Recognition of a transcriptional regulator by a nanobody

The target is a transcriptional regulator, or possibly one domain of it: MPDDQRKVFLDNLVSGTAAHLPLAPGIKVSALHAGDRPGLALQVAREALQTGQLQRVLELRCEHALAFDGCFVYLDAQYALVIWHALPASNSALDKILSRMLSLAGLQALDTSSIR

The starting binder is a nanobody of 122 residues: QVQLQESGGGLVQPGGSLRLSCAASGFTFSDYFMYWVRQAPEKGLEWVSTIDPKRGETYYKDSVKGRFTVSRDNAKNTLYLQMNSLKPEDAAQYYCARPLDRHLIFGEFAYRGQGTQVTVSS

Modelled complex:
Amino acid sequence: MPDDQRKVFLDNLVSGTAAHLPLAPGIKVSALHAGDRPGLALQVAREALQTGQLQRVLELRCEHALAFDGCFVYLDAQYALVIWHALPASNSALDKILSRMLSLAGLQALDTSSIR
Amino acid sequence: QVQLQESGGGLVQPGGSLRLSCAASGFTFSDYFMYWVRQAPEKGLEWVSTIDPKRGETYYKDSVKGRFTVSRDNAKNTLYLQMNSLKPEDAAQYYCARPLDRHLIFGEFAYRGQGTQVTVSS
């Protein structure tokens, strides 16, 4: 089987190597520091946002706070939607965090770790 | 210290109007996104509206669009929610909230006040 680009990205992120993972036009995952804290960011460019996507993210983050604990939602200077989470101690936690971020953004169709 | 105090709730008839206020202190109000959230009895917390600190852009839950207007007066450190065409399903305790960081729309938690009750009589 070919290498899993998601697994390679997550391994590189844990090792401290700069990395990014394009998921779709205008949608990517990358390493991003918040101050001194290294983290993972899911970024949805302004032109890739769908109608109601931002409102749905705000609803889910508020109404299901425990399920999305540790996810920070903001708009950057170009009004791209950013969901950020600090790096956990282990690779297995990181993969679950990425799936959680995709779920919060309504991008489950792009989640390769939980195909079934 | 961060303080948020909501006011302006009360009893109204369906179709009526209320204007909620939130007095803020202990932080630079003009740097922060501000939210309105609400909670009905035995229900979870529900996001209602958000307002951008710099550009004044506003965001609303679909069920309140066209009826509710969020606004802010940065000179008075006050957040407002004008609620028109009120429905029974709008009855709830309403809270204003501030995110932990001025760059966050929503994150880990938010300061919020004690809330103000909105009751819509049938």

The site combines a helix, bearing target L54, L58, R61 and C62, with a strand that includes F72, V73, Y74 and L75. In the binder's CDR3 loop, I105 and F106 rest against the helix while their backbones hydrogen-bond to target V73. Framework W47 also covers the helix, binder K61 forms salt bridges with target E59 and E63, and CDR2 meets target Y79.

Numbering is sequential along each chain and follows no antibody scheme. Mutations are always in the binder, and each candidate is compared with the parent sequence, the best design so far. All structures and binding effects are computed, not measured.

The first candidate is T50->I + F106->M. T50 only grazes target L58, while F106 lies against R61 and C62. Predicted binding is reduced. Both new side chains pack on target L58, but binder L45 loses target C62, so the added packing may come at the expense of the framework's fit.

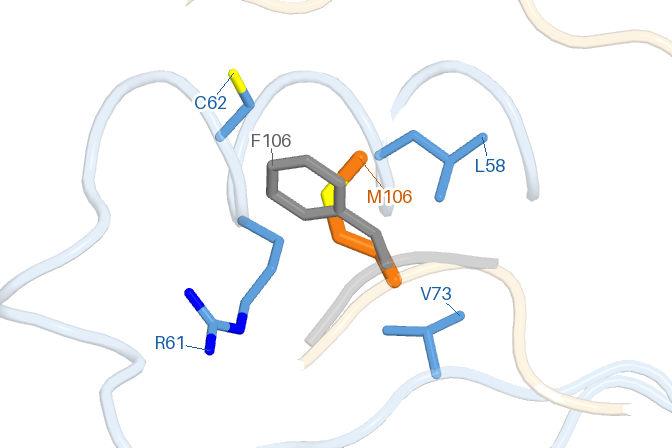
F106->M is shown with target L58, R61, C62 and V73, with the old side chain gray, the new one orange and target residues blue. Each close-up shows one of several predicted models, with close polar atoms joined by dashes; a bond that most other predictions lack is treated as absent in the text.

D52->R + I105->N changes an aspartate that hydrogen-bonds to target Y79 and an isoleucine seated among L54, L58, Y74 and L75. Computed binding goes down sharply, and no reliable pose emerges. A polar amide probably suits that hydrophobic patch poorly, although the long, positive arginine could also be responsible.

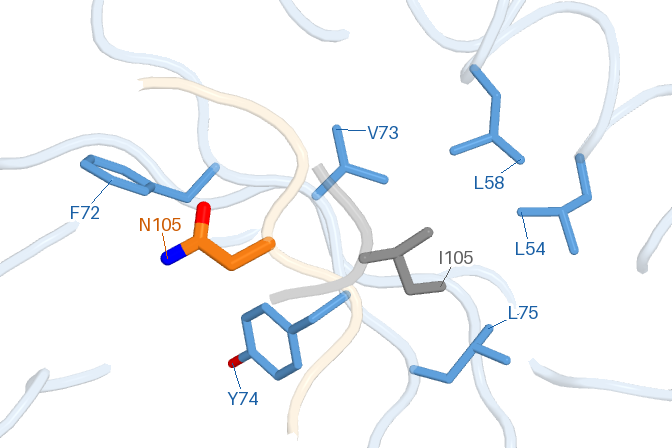
I105->N is shown with target L54, L58 and F72 to L75.

In L104->Q + I105->L, the same isoleucine changes along with a leucine that contacts target F72 and Y74. The pair is predicted to be neutral, and the parent sequence is kept. Q104 retains only Y74, while L105 preserves the hydrophobic contacts and backbone bond and adds packing on target V73. Gains and losses may balance.

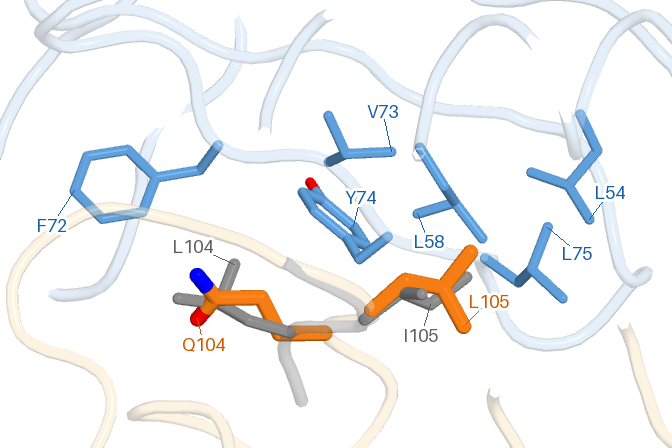
L104->Q + I105->L is shown with target L54, L58 and F72 to L75.

H103->L + F106->D replaces a histidine that brushes target Y74 and the ring lying on R61 and C62. The result is a predicted loss. L103 remains peripheral, whereas D106 gives up both the helix contacts and the bond to target V73. A short carboxylate is probably too costly to strip of water here.

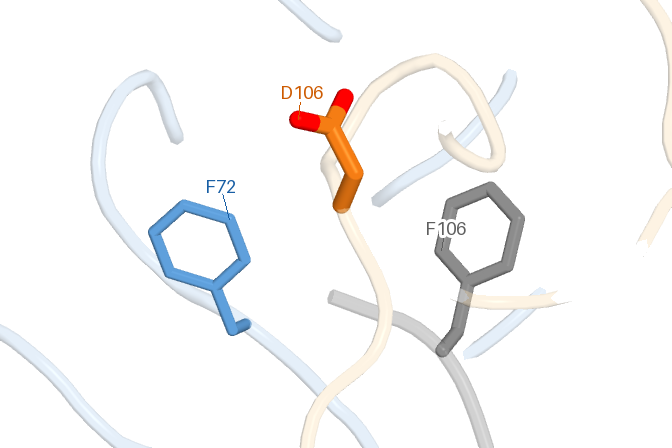
F106->D is shown near target F72, with the old binder laid onto the new pose.

In CDR2, D52->S + E57->D alters the hydrogen-bond partner of target Y79 and a glutamate with no lasting contact. Predicted binding is essentially unchanged. Neither new residue holds on to the target, which suggests that the bond to Y79 is dispensable.

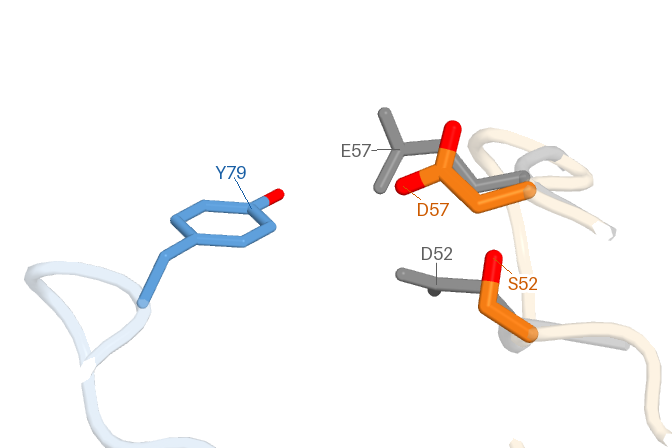
D52->S + E57->D is shown with target Y79.

I105->V + F106->L changes both residues that link the target helix to V73. This candidate is predicted to be neutral. V105 no longer reaches target L54, L106 picks up L58, and both backbone bonds survive. The site appears to tolerate some reshaping of these side chains when they stay hydrophobic.

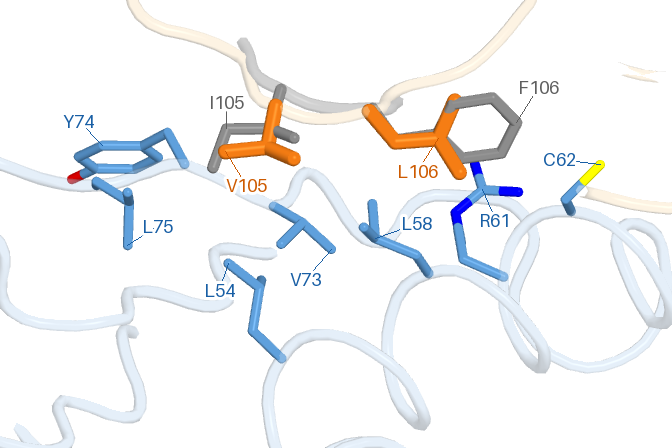
I105->V + F106->L is shown with target L54, L58, R61, C62 and V73 to L75.

Next is D52->K + Y59->F, where binder D52 bonds to target Y79 and binder Y59 leans on target L54. A large predicted loss follows, and the complex cannot be modelled with confidence. Both candidates with a long, positive residue at 52 fare this way, perhaps through crowding or repulsion by target R46, but neither isolates that mutation.

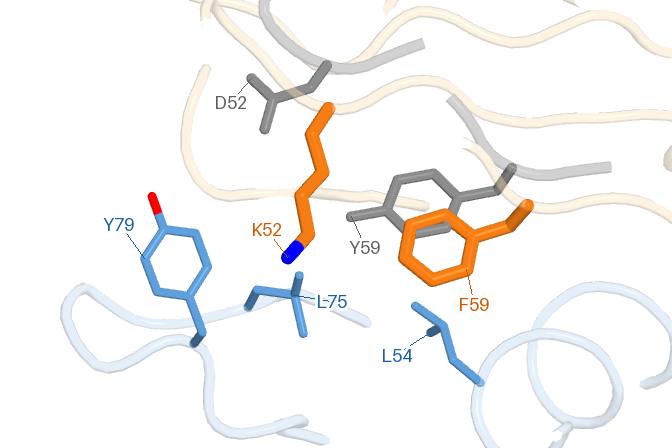
D52->K + Y59->F is shown with target L54, L75 and Y79.

R55->M + E108->Y replaces an arginine resting on target Y79 and a glutamate that contacts G70 and F72, bonds to the G70 backbone and sits near the like-charged D69. Computed binding stays about level. M55 keeps Y79, and Y108 moves onto target R61 and D69. Relief of repulsion may offset the lost hydrogen bond.

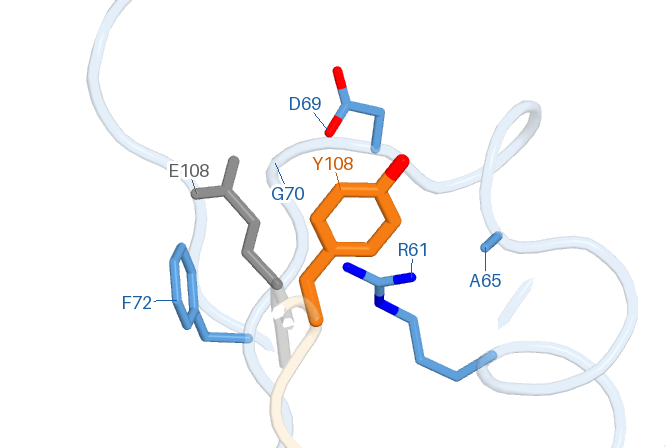
E108->Y is shown with target R61, A65, D69, G70 and F72.

F106->Y + G107->E changes the ring on target R61 and C62 and a glycine that skims R61, C71 and F72. Predicted binding is improved, and this becomes the parent sequence. Y106 keeps the helix contacts without the V73 bond, and E107 hardly meets the target. The benefit may be indirect, since binder E108 now forms a salt bridge with target R61 and packs on A65.

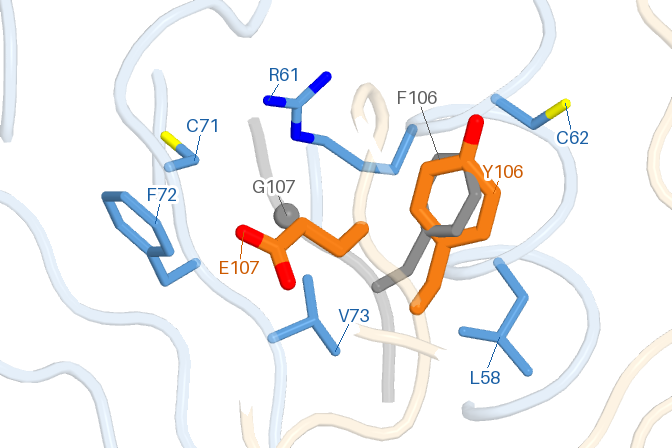
F106->Y + G107->E is shown with target L58, R61, C62 and C71 to V73.

In this background, D52->Y + E57->D acts on an aspartate that only brushes target Y79 and a glutamate now paired with target R46. Computed binding goes down. Y52 gains target L54, L75 and Y79, but the shorter D57 loses the salt bridge and binder I105 loses L54. The new ring may compete for surface that CDR3 already uses.

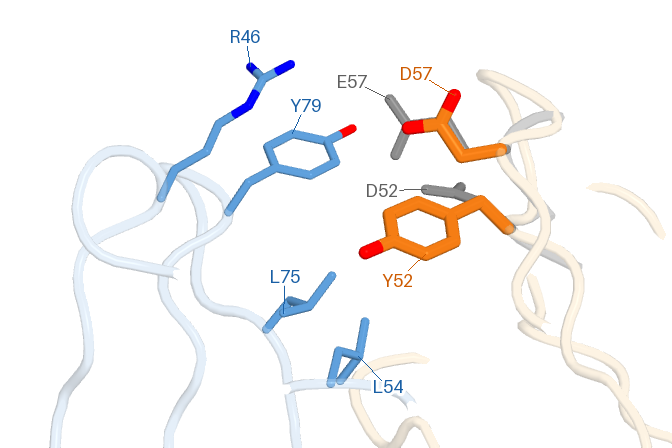
D52->Y + E57->D is shown with target R46, L54, L75 and Y79.

Y106->M + E108->P exchanges the tyrosine on target R61 and C62 and the glutamate that pairs with R61 near A65 and D69. The pair is predicted to be beneficial and is carried forward. M106 adds target L58, P108 packs on R61 and A65, and binder F109 also reaches A65. Added packing, a stiffer loop and removal of an acid beside D69 plausibly outweigh the lost salt bridge.

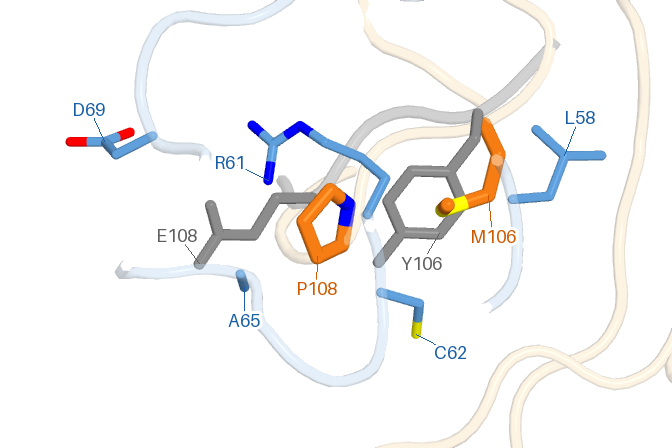
Y106->M + E108->P is shown with target L58, R61, C62, A65 and D69.

H103->F + L104->Y alters a histidine at the fringe of target Y74 and L75 and the leucine on F72 and Y74. It is predicted to be deleterious. The new rings touch the same residues as before, so the contacts do not explain the result.

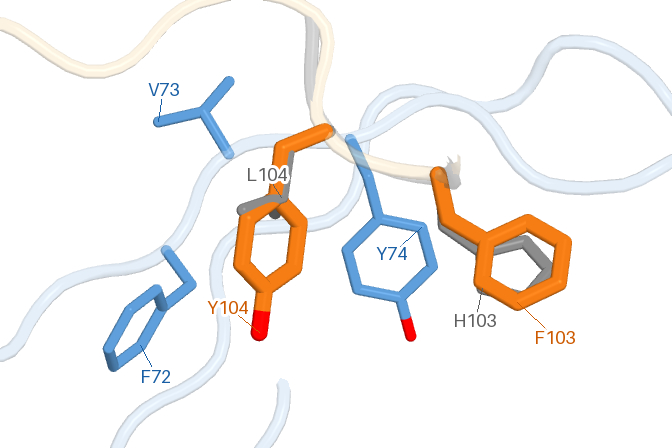
H103->F + L104->Y is shown with target F72, V73 and Y74.

L100->E + E107->G replaces a leucine with no stable target contact and a glutamate that grazes target F72. Computed binding goes up, giving a new parent sequence. Both new residues touch the target only lightly, but binder W47 gains a backbone hydrogen bond to target E63, binder T50 packs on L58, and binder K61 pairs with E59. Glycine may let the loop settle beside P108, though its share cannot be separated from that of E100.

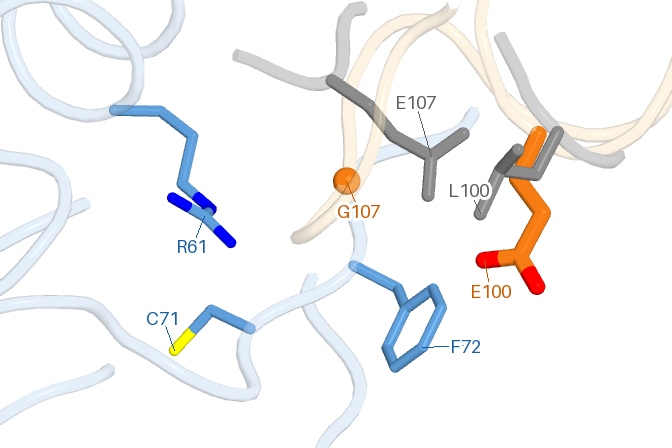
L100->E + E107->G is shown with target R61, C71 and F72.

With H103->Y + M106->F, the histidine lightly touches target Y74, while the methionine covers L58, R61 and C62 and now bonds to the V73 backbone. Predicted binding is greatly reduced. F106 keeps all those contacts and Y103 stays marginal, leaving no clear explanation in the contacts.

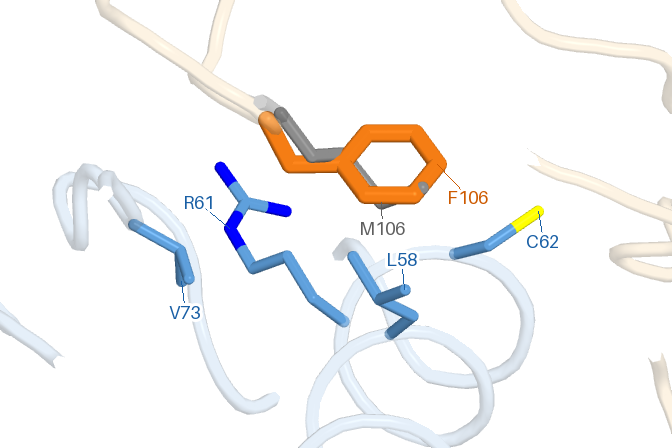
M106->F is shown with target L58, R61, C62 and V73.

E100->S + M106->F changes the same methionine along with a glutamate that skims target F72. Again the predicted loss is large. S100 makes no lasting contact, and F106 misses target L58. The mutation shared by these two candidates suggests that this version of the loop prefers flexible methionine to a rigid ring, although methionine paired with I50 gives a predicted loss in the starting design.

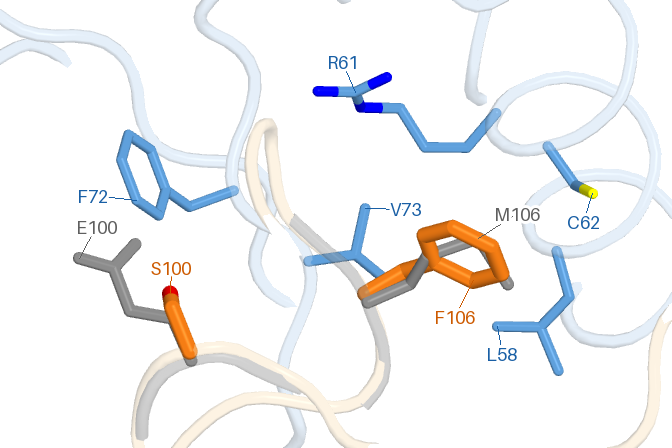
E100->S + M106->F is shown with target L58, R61, C62, F72 and V73.

F33->I + R55->S replaces a CDR1 ring that just reaches target L75 and the arginine lying on Y79 near the like-charged R46. The pair is predicted to be deleterious. I33 loses contact, S55 scarcely reaches Y79, and binder T50 leaves target L58. Lost packing probably costs more than charge relief returns.

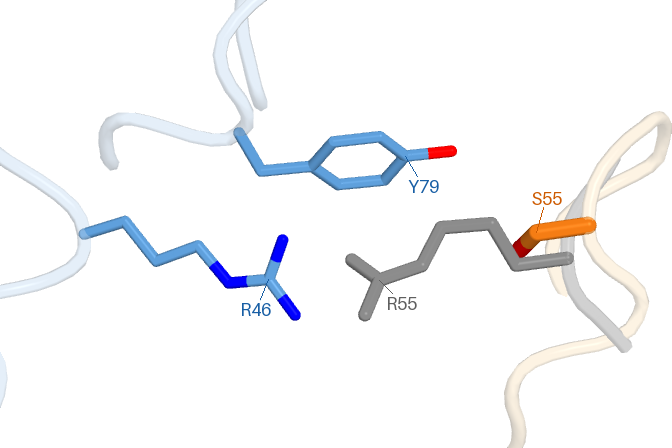
R55->S is shown with target R46 and Y79.

I105->L + G107->Y changes the isoleucine spanning target L54, L58 and V73 to L75, and the glycine beside R61, C71 and F72. Computed binding goes down steeply. L105 keeps most contacts and Y107 packs on F72, but binder M106 loses its bond to V73 and P108 leaves target G70. Since L105 is tolerated in an earlier candidate, distortion of the loop by tyrosine is the likelier cause.

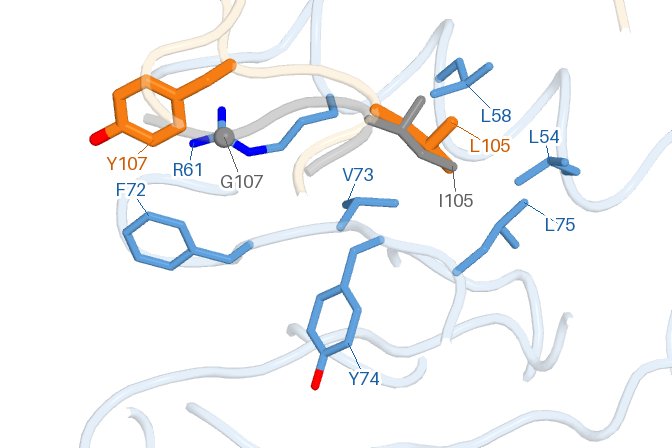
I105->L + G107->Y is shown with target L54, L58, R61 and F72 to L75.

R55->H + L104->I alters the arginine on target Y79 and the leucine on F72 and Y74. Predicted binding is about the same, and the parent sequence stands. H55 both packs against and hydrogen-bonds to Y79, while I104 gives up Y74, so the effects may cancel.

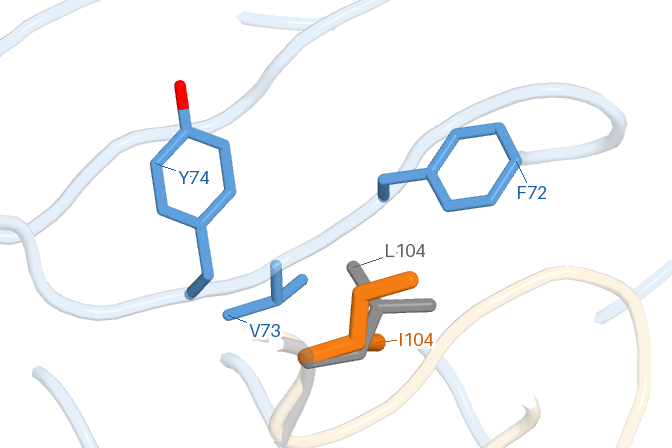
L104->I is shown with target F72, V73 and Y74.

The best design overall carries L100->E + F106->M + E108->P, with position 107 back at glycine. Its modelled interface is confident, and its predicted binding is greatly improved over the start.

Its sequence is: QVQLQESGGGLVQPGGSLRLSCAASGFTFSDYFMYWVRQAPEKGLEWVSTIDPKRGETYYKDSVKGRFTVSRDNAKNTLYLQMNSLKPEDAAQYYCARPEDRHLIMGPFAYRGQGTQVTVSS

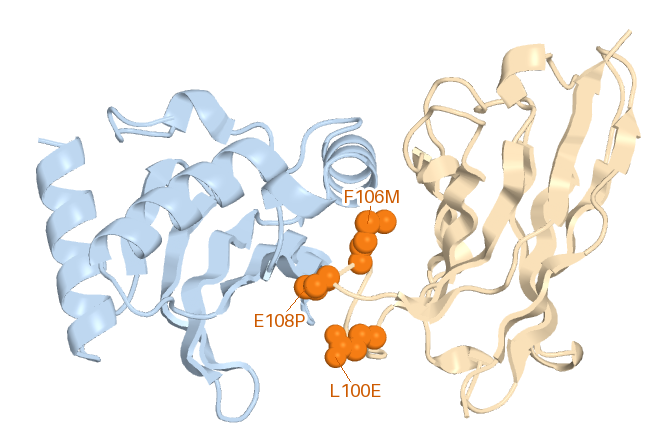
The final complex is shown with the target pale blue, the binder pale orange and the side chains that differ from the start as orange spheres.

The predictions favor a binder that lays hydrophobic CDR3 side chains across the target's helix and strand while pairing its backbone with target V73. Position 105 suits an aliphatic residue, with isoleucine retained and leucine or valine tolerated in some combinations. In the final loop, M106 covers target L58, R61 and C62, followed by a small G107 and an uncharged P108 on target G70 and F72. L104 covers target F72 and Y74, while E100 accompanies a predicted gain without a clear role of its own. Outside the loop, the models keep aromatic W47 and Y59 on the helix, positive K61 beside target E59 and E63, and a side chain at 55 large enough to reach target Y79.

Because the mutations come in pairs, the cautions are inferences. The predictions disfavor a polar amide at 105, an acid at 106, phenylalanine at 106 in the final loop, aromatic replacements at 103 and 107, and large or positive residues at 52. They give little reward for new contacts that displace existing ones.